Nanobody design against a DUF4286 protein from Aquicella

The target was a DUF4286 domain-containing protein from Aquicella, and the binder was a nanobody of 121 residues. All structures and binding outcomes described here were computed, and none was measured.

Target sequence: MVIYEVNLSINNDIFQEYYEWLLPHIQQMLLFNGFIKSEIGMVENNEDDNQNHLRVSYTVDSYDNLQHYFDHHASEMRAEAINRFGDKINVTRRIILEPLTLCA

Starting nanobody sequence: QVQLQESGGGLEQPGGSLRLSCATSGVTVSPKAMGWYRQAPGKQRELVATFEGRDIEHYADFVEGRFTISRDNAKNTVYLQMNGLRPEDTAVYYCHAVLLNRRTGEEQDYWGQGTQVTVSS

This is the structural model for those sequences.
Amino acid sequence: MVIYEVNLSINNDIFQEYYEWLLPHIQQMLLFNGFIKSEIGMVENNEDDNQNHLRVSYTVDSYDNLQHYFDHHASEMRAEAINRFGDKINVTRRIILEPLTLCA
Amino acid sequence: QVQLQESGGGLEQPGGSLRLSCATSGVTVSPKAMGWYRQAPGKQRELVATFEGRDIEHYADFVEGRFTISRDNAKNTVYLQMNGLRPEDTAVYYCHAVLLNRRTGEEQDYWGQGTQVTVSS
């Protein structure tokens, strides 16, 4: 099991439009093989940068299924955001290996 | 320092051909993605063609088999061969890559400065 983490910095003037686009986009992502769930959160912003920050994570059942997403779908999904929002969004990405959830 | 440098743009007539090149420097690992977007005046930037990982190619529908992406791994260079050019292909063509930023440990998008392609009407 792995987590695909997407960190988003979004200009405030388009944040509402972006967020409304993002939720259906995440639901499309969850249809890919091995994608189990997504968690979305606002990141606390202590800088005066005129941006909102979101963290979107995807829990994927295997690295192989995440790699299949990269091989077959990622370019189209990235293009969808770039085509619509251009340079008003900055995106960074990481893969978290061997995630462990502990519950109280 | 990562740099993407495009070349090969210019003026062509309809039906003509151009070959774009994008050289990368400051990169020590293979890109997650590398390819081409374009932007015409007053329009949104749009995907043209890209490599995902090492060997998987994706093309936008409007390419209709006219363009071919290729690369020379020894030179860290990606090419776009554009044949059958049409006036609607007139745009600035940007090299795009998804690369590891070693300072942050995260993968992010990098862009070249763009090269103008103009197809006369």

The site had a helical part, including F70, D71, S75, R78, A79, I82 and N83, and a strand part, including N7, T92, R93 and R94. The nanobody's CDR2 and framework faced the helical part, while CDR3 reached the strands. Numbering is sequential along each chain and follows no antibody scheme.

In round 1, the binder was altered by H to W at position 96, in CDR3. Its predicted grip tightened, and this design became the current lead. Histidine had only grazed target I82, whereas tryptophan lay against target R78. A broad aromatic ring suits an arginine side chain, which probably explains the gain. Binder R45 also met target I82, while binder E52 and V98 lost their packing with target D71 and R78, respectively.

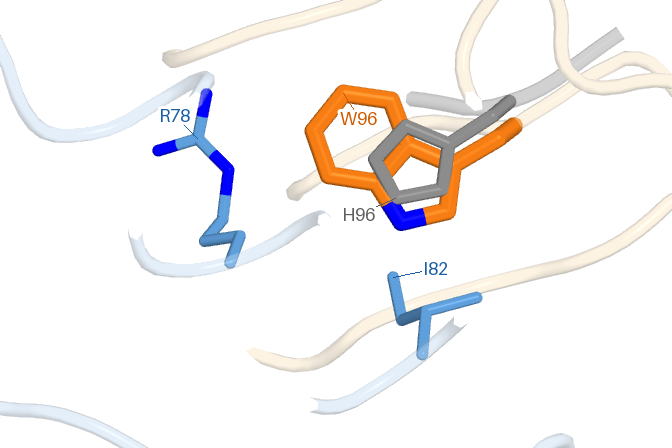
H to W at position 96 near target R78 and I82, with the old side chain in gray, the new one in orange and target residues in blue. Each close-up shows one of several predicted models, with close polar atoms joined by dashes; the description keeps to bonds found in a majority of the models.

According to the prediction, D to Q at position 109 in round 2 made the binder worse at holding the target, and the edit was dropped. This CDR3 aspartate had formed a salt bridge with target R93, but neutral glutamine just brushed target I82. New hydrogen bonds from binder T50 and E52 to target S75 apparently did not make up for the lost charge pair.

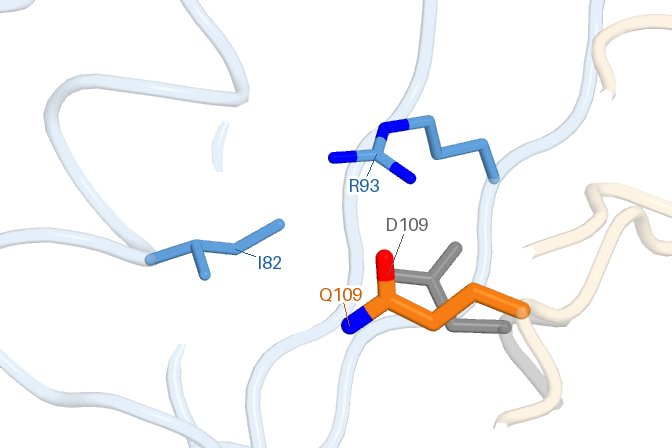
D to Q at position 109, with target I82 and R93.

In round 3, E to Q at position 52, in CDR2, seemed unfavorable to predicted binding and was not kept. Glutamate had made a salt bridge with target R78. Glutamine instead lay against target D71 and S75, hydrogen bonding to both backbones and to the serine side chain, and binder T50 also bonded to S75. The added hydrogen bonds did not translate into a better design.

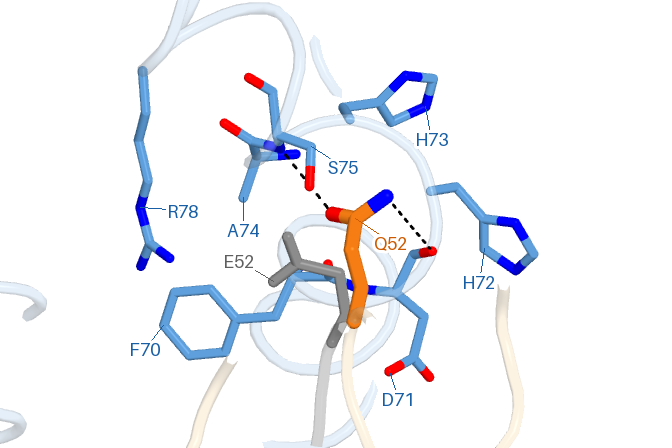
E to Q at position 52, with target residues including D71, S75 and R78.

Round 4 changed D to L at position 109. The modelled grip loosened greatly, so the current lead stood. Leucine cannot pair with target R93 as aspartate had, but the complex could not be placed reliably, leaving no new contacts to interpret.

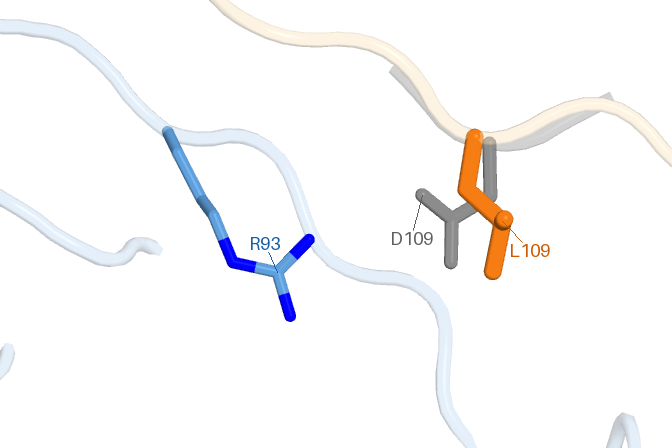
D to L at position 109, with target R93.

The prediction for round 5 was that E to N at position 52 made the binder better at holding the target, and the edit was carried forward. Asparagine traded the salt bridge with target R78 for a hydrogen bond to target D71. Binder L47 and T50 gained contacts with target S75, and binder R54 with target Q67. Since glutamine had also removed the charge, the shorter amide probably mattered, perhaps by letting CDR2 settle against the helix.

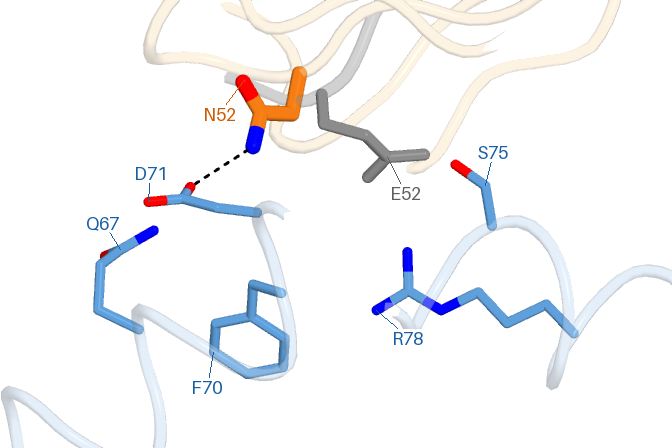
E to N at position 52, with target Q67, F70, D71, S75 and R78.

In round 6, A to K at position 33, in CDR1, appeared highly unfavorable to computed binding and was discarded. Alanine had sat at the edge of contact with target R78. A long, positive side chain there may have crowded or repelled the arginine, though no dependable model of the complex emerged to show it.

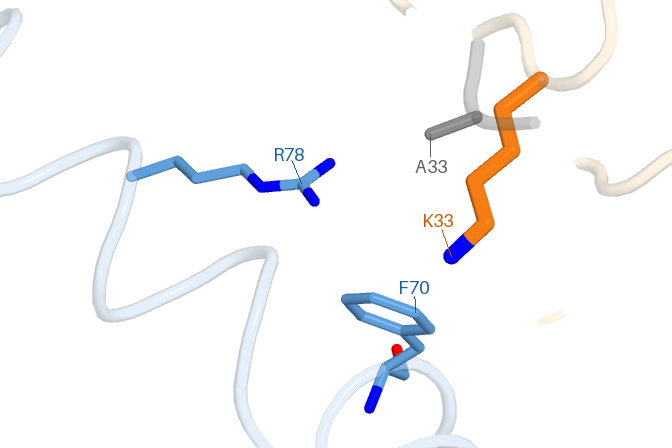
A to K at position 33, with target F70 and R78.

Round 7 altered CDR3 by E to D at position 106. The predicted grip stayed about as it was, and the current lead kept its glutamate. The shorter acid retained the salt bridge with target R94 and the packing against target T92. It gave up hydrogen bonds to target N7 and T92 but also withdrew from the like charge of target E5, and these effects may have cancelled.

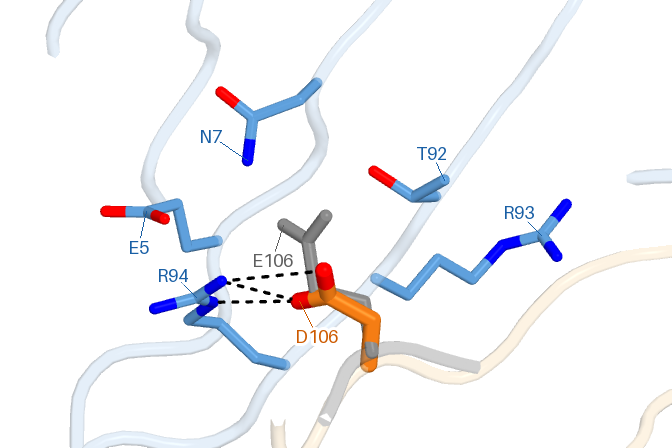
E to D at position 106, with target E5, N7, T92, R93 and R94.

By the prediction, D to V at position 109 in round 8 made the binder far worse at holding the target, and it was set aside. The salt bridge with target R93 gave way to glancing contact with target V91 and R93. Binder R45, W96 and E106 lost contacts with target N83, R78 and T92, respectively, although binder Q44 gained a hydrogen bond to N83. Together with leucine, this suggested that a hydrophobic side chain was a poor neighbor for R93.

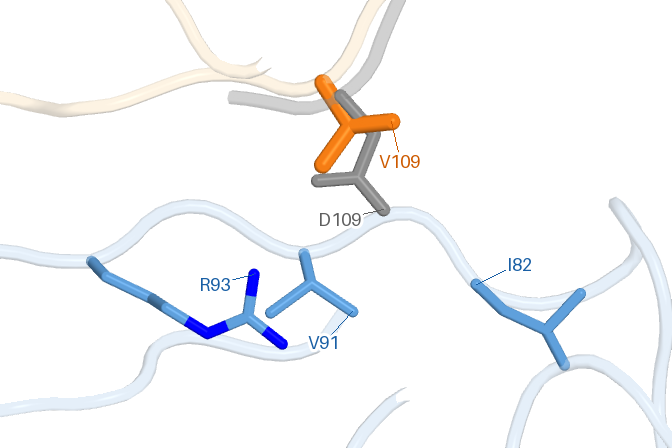
D to V at position 109, with target I82, V91 and R93.

In round 9, N to D at position 52 proved strongly unfavorable to predicted binding, so asparagine stayed. The hydrogen bond to target D71 vanished, and aspartate rested against target S75. Binder R45 and L47 lost contacts with target N83 and S75, while binder W96 gained one with target I82. Aspartate is about the size of asparagine but cannot donate a hydrogen bond, and it was probably repelled by D71.

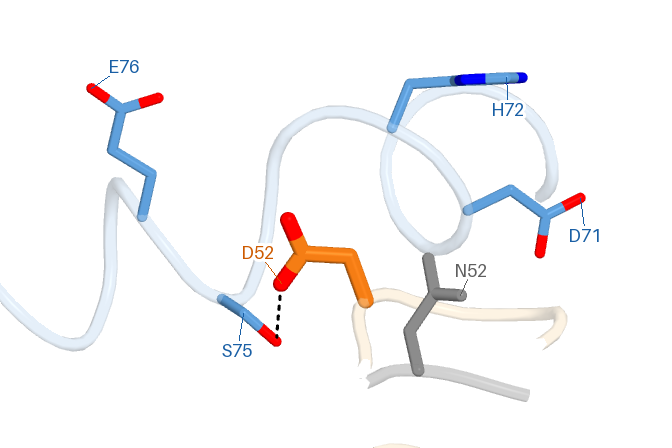
N to D at position 52, with the old binder laid onto the new pose, near target D71, H72, S75 and E76.

Round 10 tried D to Q at position 109 again, now with N52 in the binder. The computed grip was essentially unchanged, and the edit was not adopted. The salt bridge with target R93 was again lost, leaving faint contacts with target I82, I89, V91 and R93. This time binder W96 met target I82 and binder W111 met target D87, which may have compensated. The cost of glutamine thus seemed to depend on the rest of the design.

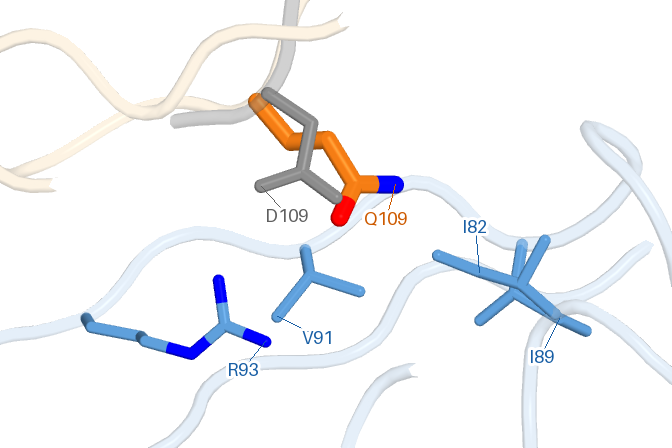
D to Q at position 109, with target I82, I89, V91 and R93.

According to the prediction, Q to Y at position 108 in round 11 made the binder no better or worse at holding the target, and the current lead was retained. Both side chains at this CDR3 position lay against target T92, so the aromatic ring found no new partner.

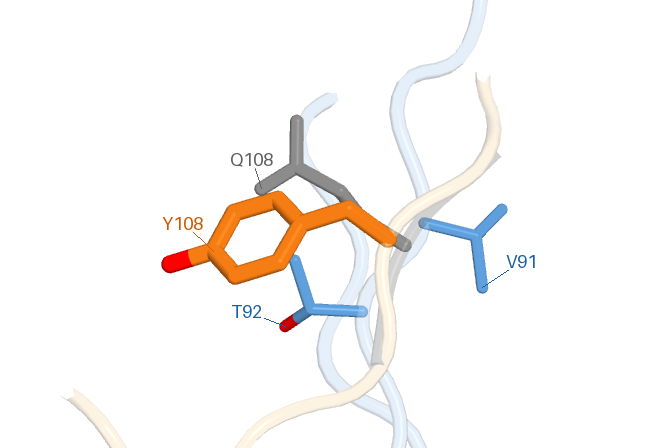
Q to Y at position 108, with target V91 and T92.

In round 12, R to H at position 54, in CDR2, seemed unfavorable to modelled binding and was dropped. Arginine had rested on target Q67 and formed a salt bridge with target D71. Histidine touched both and hydrogen bonded to D71, while binder L47 lost contact with target S75. A mostly neutral ring was probably a weaker partner for the aspartate than a full positive charge.

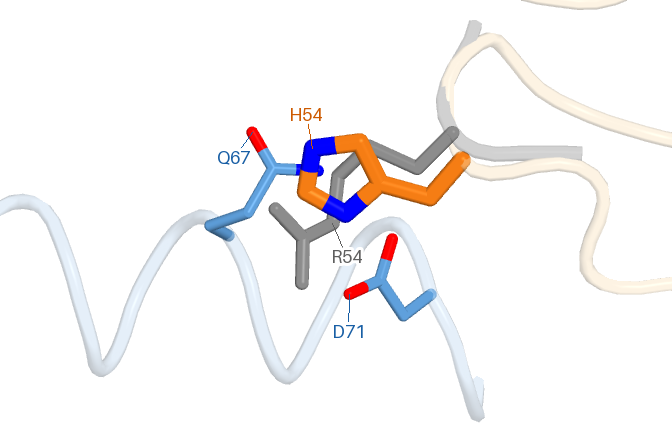
R to H at position 54, with target Q67 and D71.

Round 13 changed R to D at position 54. The predicted grip loosened, and arginine was kept. Aspartate made no lasting contact with the target, and binder N52 moved its hydrogen bond from target D71 to S75, which binder T50 now also lay against. As with histidine, losing the positive charge opposite D71 was the likely cause.

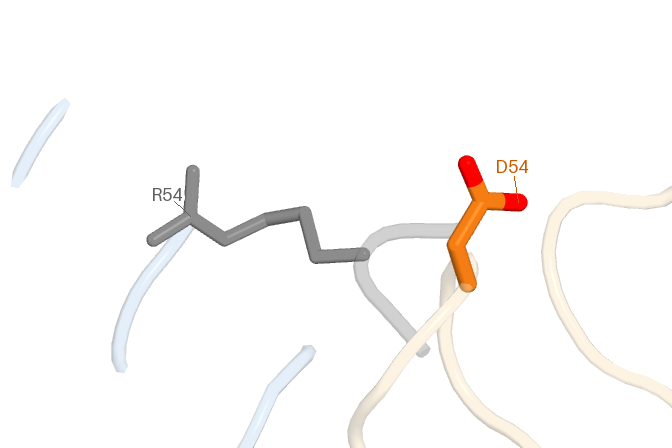
R to D at position 54, with the old binder laid onto the new pose and no target residue close enough to be drawn.

The prediction for round 14 was that V to W at position 98, in CDR3, made the binder much worse at holding the target, and the edit went no further. Valine had only skimmed target R78 and R93. Tryptophan pressed against both, but binder W96 lost its contact with R78, suggesting that the new ring displaced a more useful one.

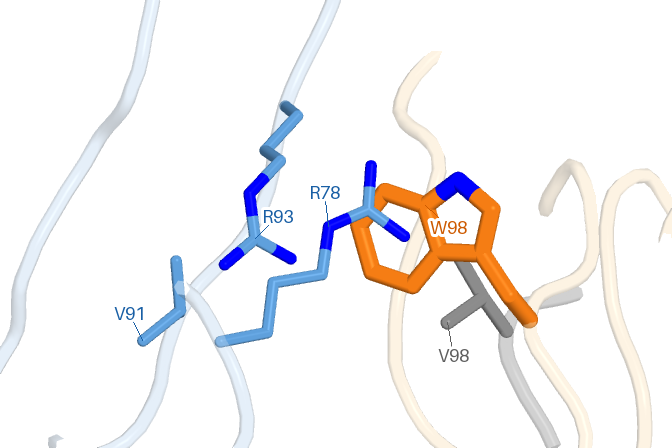
V to W at position 98, with target R78, V91 and R93.

In round 15, Q to D at position 108 appeared inconsequential for predicted binding and was not taken up. Glutamine had lain against target T92, whereas aspartate only brushed target V91, T92 and R93 and formed no salt bridge. With tyrosine also tolerated, this side chain seemed to contribute little.

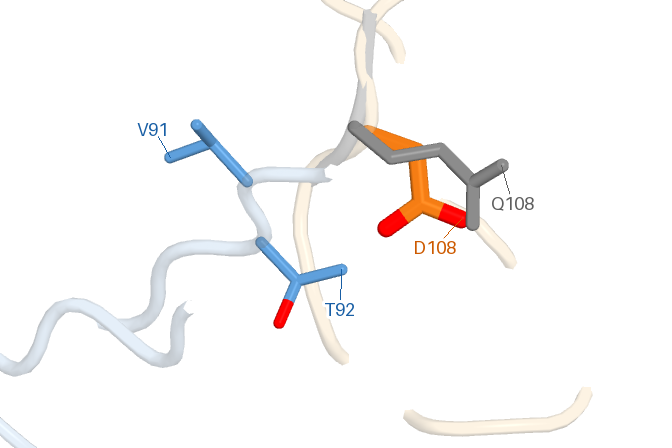
Q to D at position 108, with target V91 and T92.

In round 16, the binder was altered by K to R at position 32, in CDR1. Its computed grip tightened, and this design became the current lead. Lysine had made no consistent contact, but arginine lay against target F70. Its flat, charged end suits an aromatic ring, and that benefit apparently outweighed the nearby like charge of target R78.

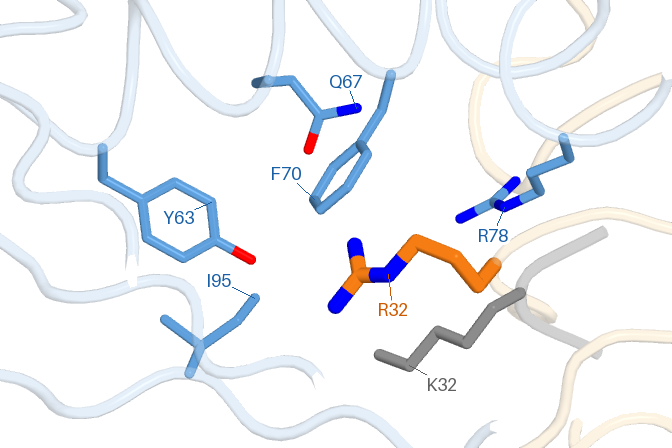
K to R at position 32, with target Y63, Q67, F70, R78 and I95.

By the prediction, T to I at position 50 in round 17 made the binder far worse at holding the target, so threonine stayed. This CDR2 residue had hydrogen bonded to target S75. Isoleucine, which is bulkier and has no hydroxyl, hardly reached the serine, and binder L47 lost its contact there too. The spot probably called for a small polar side chain.

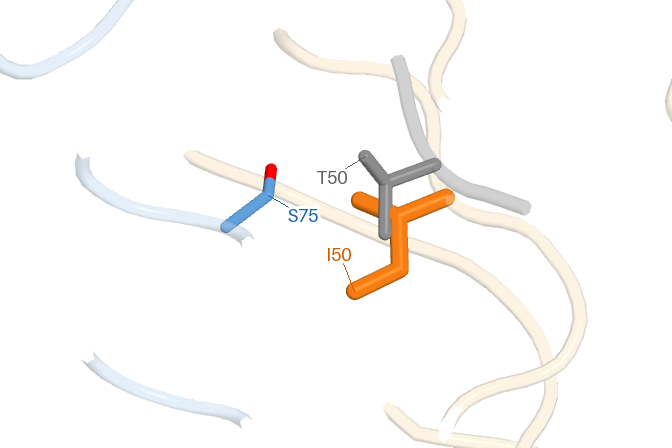
T to I at position 50, with target S75.

In round 18, G to H at position 105, in CDR3, seemed to make little difference to modelled binding, and the current lead was unchanged. Glycine had been marginally in touch with target R93 and R94, and histidine only with R94, while binder R45 gained contact with target I82. The added side chain apparently had little to engage.

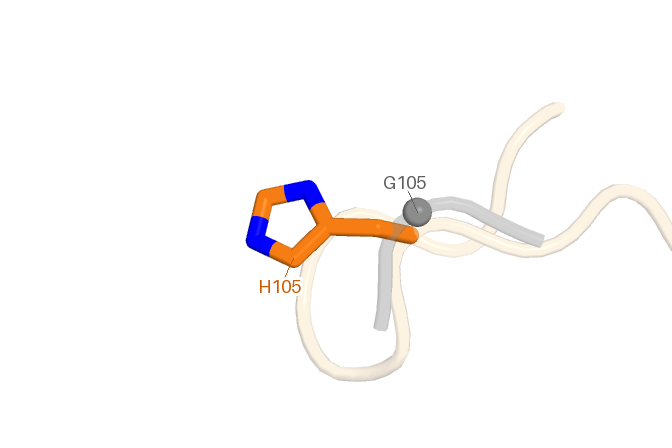
G to H at position 105, with no target residue close enough to be drawn.

The best design overall came from round 16 and carried H to W at position 96, E to N at position 52 and K to R at position 32. It was predicted to bind far better than the starting nanobody, and its interface was modelled with confidence.

Final nanobody sequence: QVQLQESGGGLEQPGGSLRLSCATSGVTVSPRAMGWYRQAPGKQRELVATFNGRDIEHYADFVEGRFTISRDNAKNTVYLQMNGLRPEDTAVYYCWAVLLNRRTGEEQDYWGQGTQVTVSS

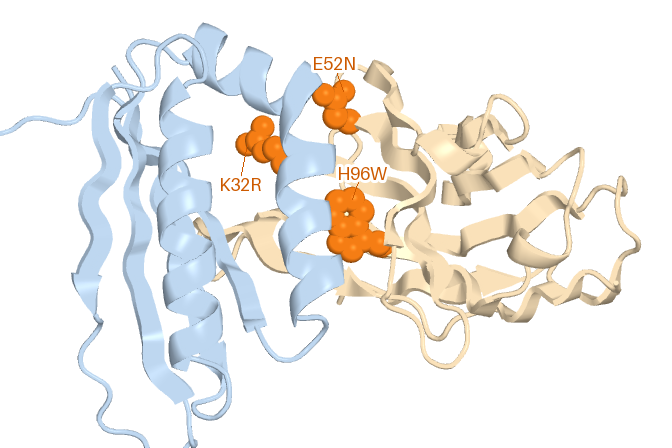
The final complex, with the target in pale blue, the binder in pale orange and the side chains that differ from the start as orange spheres.

On the helical part of the site, the predictions favored tryptophan at binder position 96 against target R78 and arginine at 32 against target F70. Target D71 was best served by a short neutral amide at 52 and a positive charge at 54, and target S75 by a hydroxyl at 50. Framework residues Y37, L47 and W111, which were never varied, covered target A79 and I82. On the strands, the favored designs had acids at binder positions 109 and 106 opposite target R93 and R94, along with backbone hydrogen bonds from binder E107 and T104. Positions 105 and 108 tolerated the edits tried. The predictions argued against hydrophobic side chains at 109 or 50, aspartate at 52 or 54, lysine at 33 and a second large ring at 98.